# Mutating a nanobody against a UspA-like universal stress protein

The target was a UspA-like universal stress protein from Natrialbaceae.

Target sequence: MSFNTILIGIGPGDRDRMTRLASETIDVAKPTGATIVLLQVFSADEFDDTARKLEFDPSEEDVDADVVARRNMTIHEFIEKFEQAGVDYTIRGEIGKAEEEIVRVAESIDADRVFVGGRNRSPTGKAVFGSVSQAVMLSSPCPVTFVRHELDD

Starting nanobody, numbered sequentially rather than by an antibody scheme: DVQLVESGGGSVQAGGSLRLSCAASGRTLSLISMAWFRQAPGKEREFVVAIGLILGTASYADSVKGRFTISVDNAKDTVYLQMNSLKPEDTAVYYCAANTNYSRYSEDYDYWGLGTQVTVSS

Here is the predicted structure of the unmutated complex.
Amino acid sequence: MSFNTILIGIGPGDRDRMTRLASETIDVAKPTGATIVLLQVFSADEFDDTARKLEFDPSEEDVDADVVARRNMTIHEFIEKFEQAGVDYTIRGEIGKAEEEIVRVAESIDADRVFVGGRNRSPTGKAVFGSVSQAVMLSSPCPVTFVRHELDD
Amino acid sequence: DVQLVESGGGSVQAGGSLRLSCAASGRTLSLISMAWFRQAPGKEREFVVAIGLILGTASYADSVKGRFTISVDNAKDTVYLQMNSLKPEDTAVYYCAANTNYSRYSEDYDYWGLGTQVTVSS
């Protein structure tokens, strides 16, 4: 089985811990030649707020979730790393519940692997997954790679 | 739903320079990359350069590195290809392409211009 398509799922409010997620995804995509589909899921409020901060009118027909996602600053960190590494990628935006949209998009694109990130520990040190990561791991149509971001000791 | 129009082609002596333009119109906000490909008669189409439209990162074919420079004017939805130190082997029809993916492969590009001829005489 070859890797053709890798999905990275980013939910509402995800922001600052994407460096390892990007690099781990590149480490798979580059040797396999897979295309990375970077999915940003917005809540309705987050979509409107982001579009307004970017000075788009979200009611215009040319402004959809894909357009807003590719201008989002979180996405720029991924794009920079993908382009420097020379991997193929595209940007998807969706509006909805992160866990539902990540699974739905993974099905629709026949993804070979889904990458999600997050912390695997609570502030008290217990091993936990965030609700989105847990739901994706339980419902994904293909293998899921969880990329943790640990606090430095 | 995206149209691409090339211009700036022509004839020059070896060692000369040309500047190509590619203007995009239509649903251009969906685009992630634009590229130049070239094709000489009887040869396969070959990659020249791609540029990411979000960050402006360029990737050049080895044969043109140091001689060609791509740039983008996002306000005009236009990319430019400055071609310096031209050689007879640069003679080809140059095609502008655009895509919703970032790729060096011609089969990944959804939108194409009609091409502009570049002729470099020795």

All structures and binding changes described here were predicted by computation, and none was measured.

## The CDR3 loop

The first mutant was R104L, in the binder's CDR3, and it was predicted to bind worse than its parent, the starting nanobody. The mutation traded a long, positively charged side chain for a shorter hydrophobic one. Neither protein could be placed reliably on the target, so there were no contacts to explain the drop. The starting sequence remained the parent.

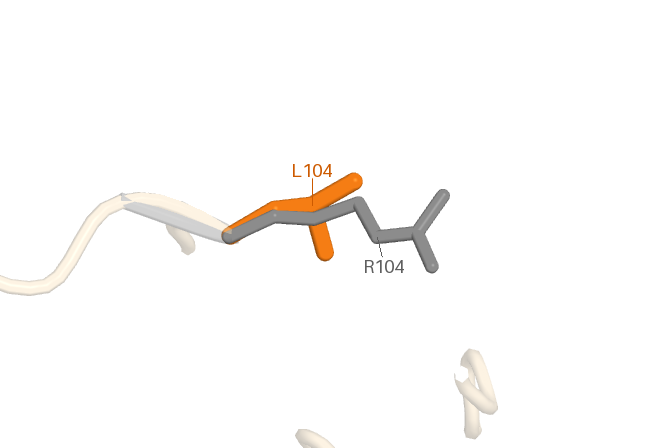
R104L, with the old binder laid onto the new pose, the old side chain in gray and the new one in orange; target residues, blue in close-ups, are too distant to appear here. Only one of the repeated predictions is pictured each time, with dashes for its possible hydrogen bonds; the text goes by what most predictions agree on, which may be fewer bonds.

The next mutant combined T100P, R104L and D108K, all in CDR3. Here the call was that predicted binding went up by a large margin. The nanobody now settled into a defined position, with the backbone of P100 hydrogen-bonded to T90 on a target strand. Binder L104 only grazed the target's loop residues G86 and D88, and K108 had no consistent partner.

Proline restricts the backbone and may have shaped the loop to meet the strand, while replacing aspartate with lysine may have suited this acidic target. No single mutation could take the credit, although R104L had already proved insufficient alone. All three were carried forward in the new parent.

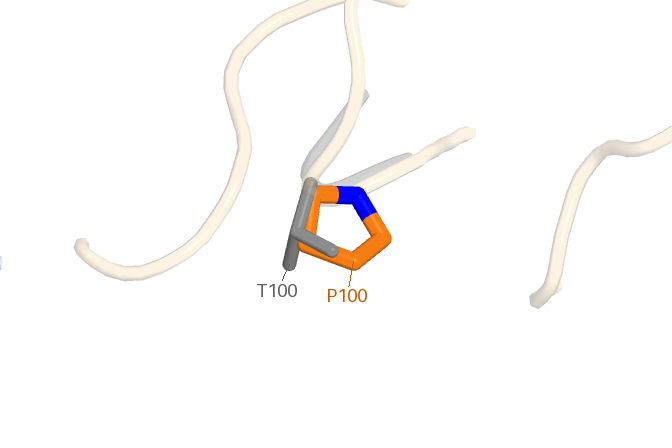
T100P, with no target residue near enough to be drawn.

## CDR2 and its neighbouring loops at the helices and strand

The binder with G52D, in CDR2, fell far short of the parent in the prediction. G52 had lain just within reach of target E83, on a helix, and with aspartate there the complex could no longer be modelled with confidence. Glycine has no side chain, so the mutation probably crowded the site while also bringing a negative charge up to a glutamate. It was dropped.

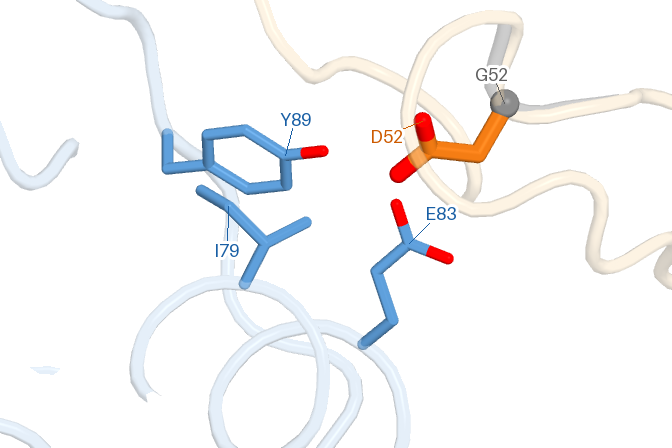
G52D, laid onto the parent's pose, with target I79, E83 and Y89.

As for the mutant with L55P in CDR2 and Y102D and S103A in CDR3, it was predicted to bind far worse. In the parent, binder L55 rested against H76, I79 and E80 on the target helix. Binder Y102 lay against target E83 and Y89 and shared a main-chain hydrogen bond with Y89, while S103 hydrogen-bonded to target D88. The mutant had no dependable placement and was set aside. It had given up two packing side chains and a hydroxyl at once, so the damage could not be divided among them.

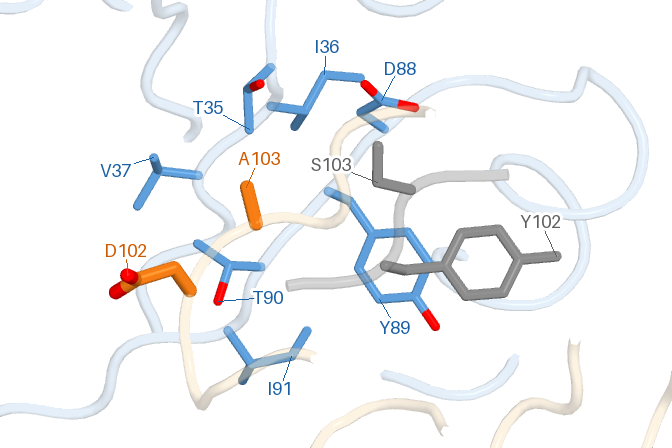
Y102D and S103A, laid onto the parent's pose, with target T35, V37 and D88 through I91 among the residues drawn.

For L55F alone, the call was that computed binding went down sharply. Phenylalanine covered the same target residues as leucine had: H76, I79 and E80. Elsewhere, binder T57 gained packing and a hydrogen bond with target E83. In CDR1, L29 picked up a contact with target F56 but lost its backbone hydrogen bond to target R70.

My reading was that the larger, rigid ring shifted the nanobody on the helix, at a cost the new contacts did not repay. Touching the same residues did not guarantee the same fit, and leucine stayed.

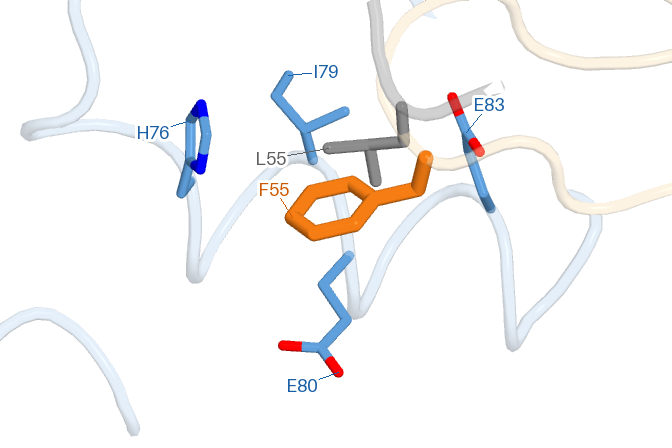
L55F beside target H76, I79, E80 and E83.

The binder with L29A in CDR1 and I54E and L55Y in CDR2 was predicted to underperform the parent by a wide margin. Besides its backbone bond to R70, L29 had leaned on target D62 and V67. Binder I54 had skimmed target R70, H76, I79, Y89 and I91, next to L55 on the helix.

No clear binding mode emerged for this mutant, and it was discarded. Trimming L29, putting a charge into the partly hydrophobic surroundings of I54, and placing another aromatic ring at 55 could each have contributed.

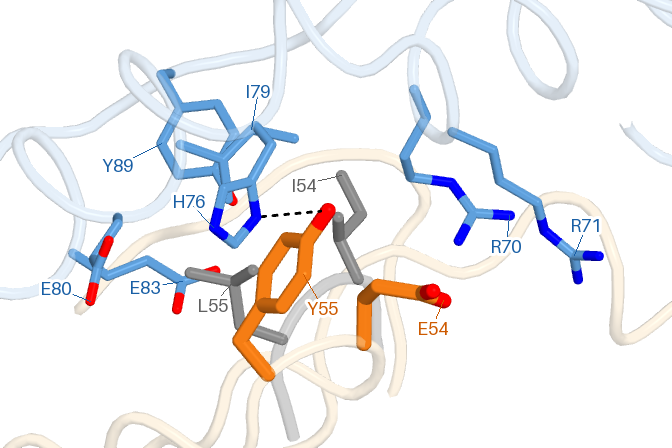
L55Y and I54E with target R70, R71, H76, I79, E80, E83 and Y89.

The story with G52E was that it bound far worse in the model. Glycine's glancing contact with target E83 again gave way to a complex with no reliable geometry. Glutamate's extra reach did not solve the problem seen with aspartate. Because both acids added bulk as well as charge, repulsion could not be distinguished from crowding. The parent kept its glycine.

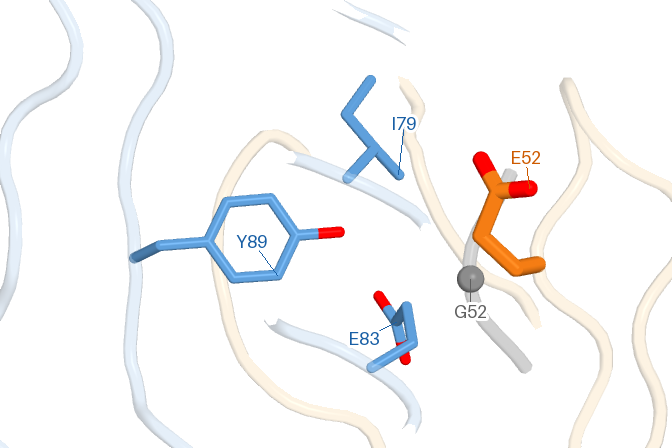
G52E with target I79, E83 and Y89.

For I32W in CDR1 together with Y102H and S103N in CDR3, the call was a large fall in predicted binding. Binder I32 had nestled between target R70 and the strand residues Y89, T90 and I91. Y102 had held target E83 and Y89, and S103 had bonded to D88.

The mutant could not be seated convincingly and was not kept. Tryptophan may have been too large for the isoleucine's niche, but the smaller, more polar ring at 102 and the altered hydrogen-bonding group at 103 were also candidates.

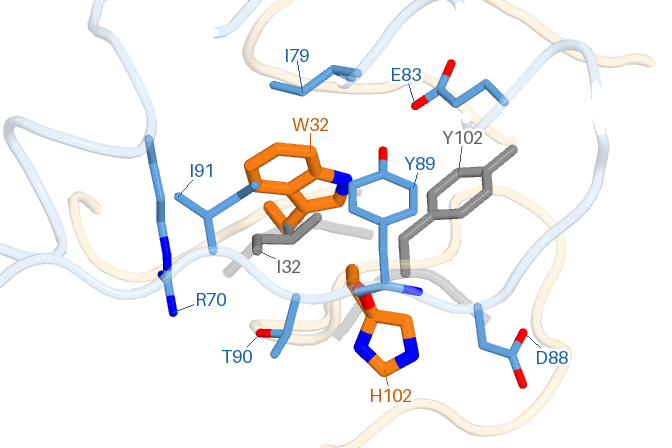
I32W and Y102H with target R70, I79, E83 and D88 through I91.

The binder with S30D in CDR1 and Y102S and S103A in CDR3 trailed far behind the parent in computed binding. Where S30 had made a backbone hydrogen bond to target R70, D30 formed a salt bridge with it. S102 kept both the main-chain bond and packing with target Y89, but no longer reached E83. A103, lacking a hydroxyl, merely brushed target D88. Binder T57 gained its hydrogen bond to E83, while I32 came away from target I91.

The losses along the strand and helix probably outweighed whatever the salt bridge offered, although S30D was never tested alone. The parent was unchanged.

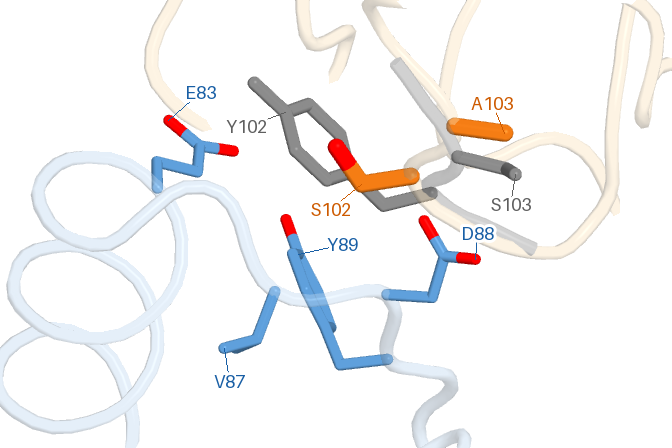
Y102S and S103A with target E83, V87, D88 and Y89.

As for S103Y on its own, it was predicted to bind worse. Serine's hydrogen bond to target D88 was replaced by simple packing of the tyrosine against that residue. Binder I32 also lost its contact with target T90, though T57 again bonded to E83. Tyrosine has a hydroxyl too, but presumably carried it too far from the backbone to serve the same carboxylate. Serine was retained.

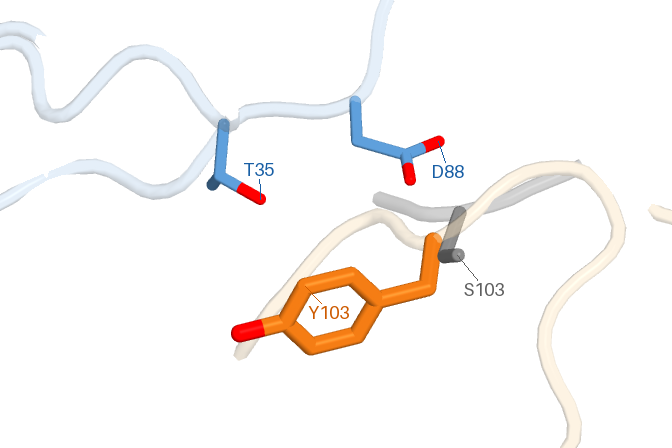
S103Y with target T35 and D88.

The call for G52N and L55I in CDR2, combined with S103E in CDR3, was that modelled binding went far down. The parent's residues had met the target at E83, the H76/I79/E80 patch and D88 respectively, whereas the mutant had no trustworthy arrangement to inspect. Asparagine added bulk at 52, isoleucine moved the branch point at 55, and glutamate put an acid where serine had bonded to an acid. Any of these might have hurt, and none was carried forward.

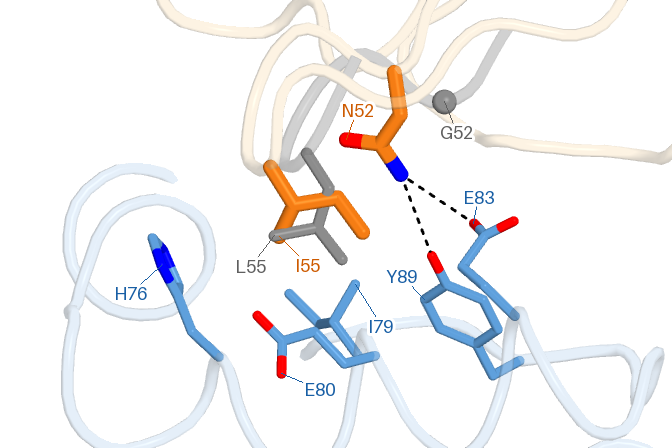
L55I and G52N with target H76, I79, E80, E83 and Y89.

## CDR3 and the CDR2 edge, around target E83 to T90

The binder with S106A, in CDR3, was predicted to outbind the parent. Neither serine nor alanine made a lasting contact with the target at this position. Binder T57 gained a hydrogen bond to target E83, but that bond had also appeared in several poorer mutants, so the contacts did not fully explain the gain. An indirect effect on the shape of CDR3 was plausible. This mutant became the parent.

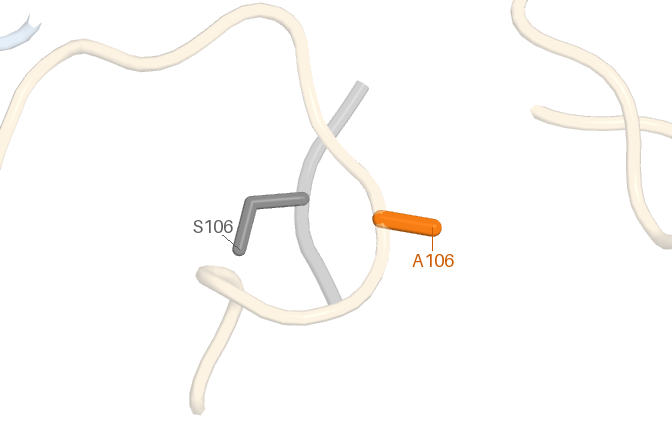
S106A, with no target residue close enough to be shown.

With L104T, the upshot was far worse predicted binding. In this parent, L104 sat against G86 in a target loop, whereas threonine left G86 and only just reached D88. New contacts appeared elsewhere without compensating: binder R27 formed a salt bridge with target D62, I32 met target R70, and I54 met target H76.

A glycine leaves its backbone exposed, and leucine may have covered that surface better than the shorter, polar threonine. Leucine stayed, though its value appeared to depend on context, since it had fared worse than arginine in the starting nanobody.

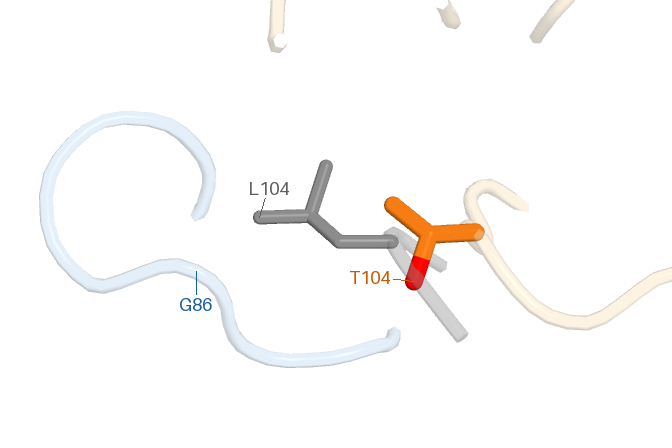
L104T with target G86.

For S103T, the call was that predicted binding stayed about flat. Threonine made the hydrogen bond to target D88 just as serine had. Taken with S103Y, this suggested that the position favored a hydroxyl close to the backbone and had room for an extra methyl group. The mutation was not adopted.

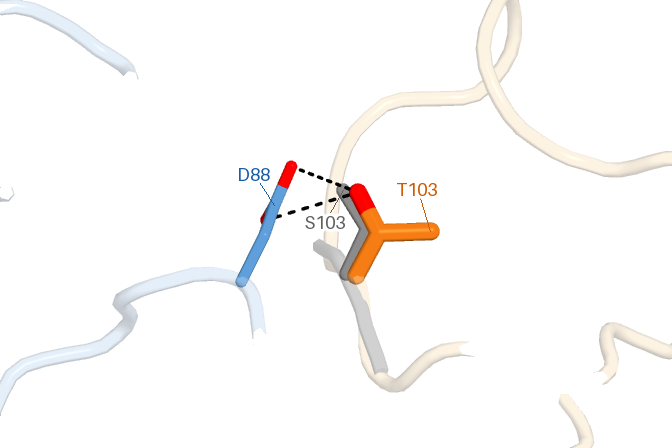
S103T with target D88.

The binder with T57S, in CDR2, roughly matched the parent in the prediction. Both residues hydrogen-bonded to target E83, so threonine's methyl group seemed to contribute little. The parent kept T57.

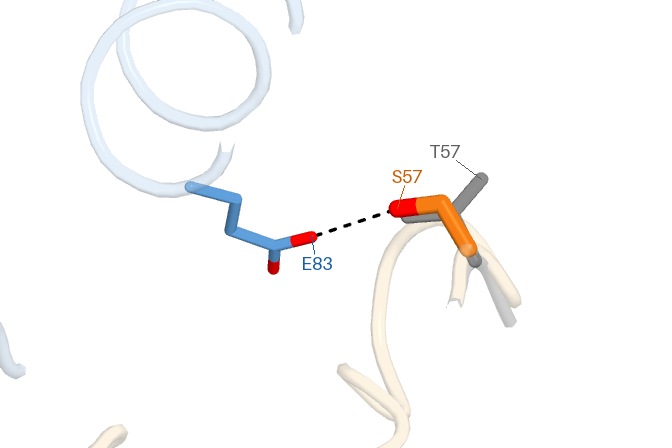
T57S with target E83.

As for N101T, in CDR3, it was predicted to bind better. Asparagine had both packed against target T90 and hydrogen-bonded to it. Threonine gave up that bond but lay against Y89 as well as T90. Its compact, beta-branched side chain favors an extended backbone and may have fitted the target strand more closely. An exposed hydrogen bond, which competes with water, can also be cheap to lose. The mutation was kept.

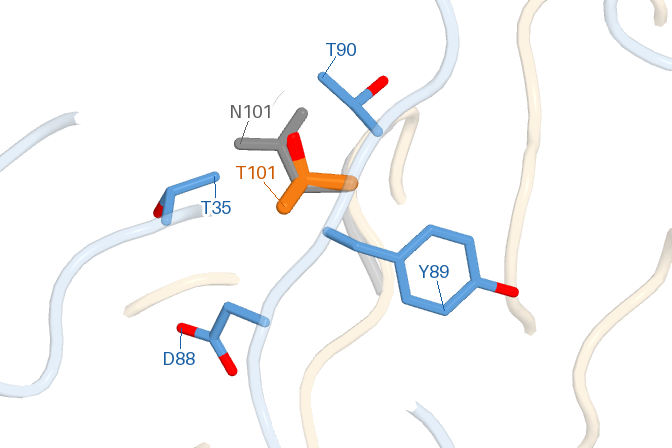
N101T with target T35, D88, Y89 and T90.

## The whole interface

The best design carried T100P, N101T, R104L, S106A and D108K, and was predicted to bind far better than the starting nanobody, with a confidently modelled interface.

Final sequence: DVQLVESGGGSVQAGGSLRLSCAASGRTLSLISMAWFRQAPGKEREFVVAIGLILGTASYADSVKGRFTISVDNAKDTVYLQMNSLKPEDTAVYYCAANPTYSLYAEKYDYWGLGTQVTVSS

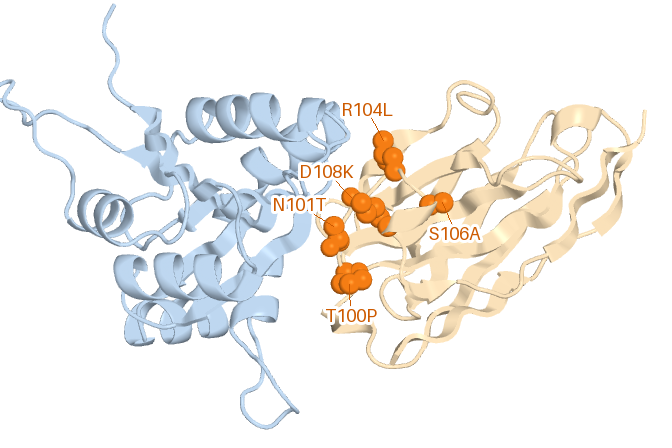
The final complex, with the target in pale blue, the binder in pale orange and the side chains that differ from the start as orange spheres.

The predictions favored a binder that laid CDR3 along target D88 to T90. Binder P100 and Y102 supplied backbone hydrogen bonds, a compact T101 packed against the strand, and Y102 spanned target Y89 and E83. Target D88 took a hydrogen bond from a small hydroxyl residue at 103 and, in the final model, a salt bridge from K108. Alanine was preferred to serine at 106 and leucine to threonine at 104, although neither was among the main final contacts.

On the helical side, the predictions favored aliphatic binder residues: L55 against target H76, I79 and E80, I54 against R70 and I79, and I32 between R70 and the strand. The backbone of binder L29 also held R70, and either serine or threonine at 57 served E83.

The clearest things to avoid were acids in place of G52, phenylalanine at 55, tyrosine at 103 and threonine at 104. Replacing L29, I32, I54 or Y102 was disfavored too, but only in combined mutants, which left the individual costs uncertain. Overall, the modelled target favored snug aliphatic packing on its helices, backbone pairing at its strand, and short hydroxyl side chains facing its acids.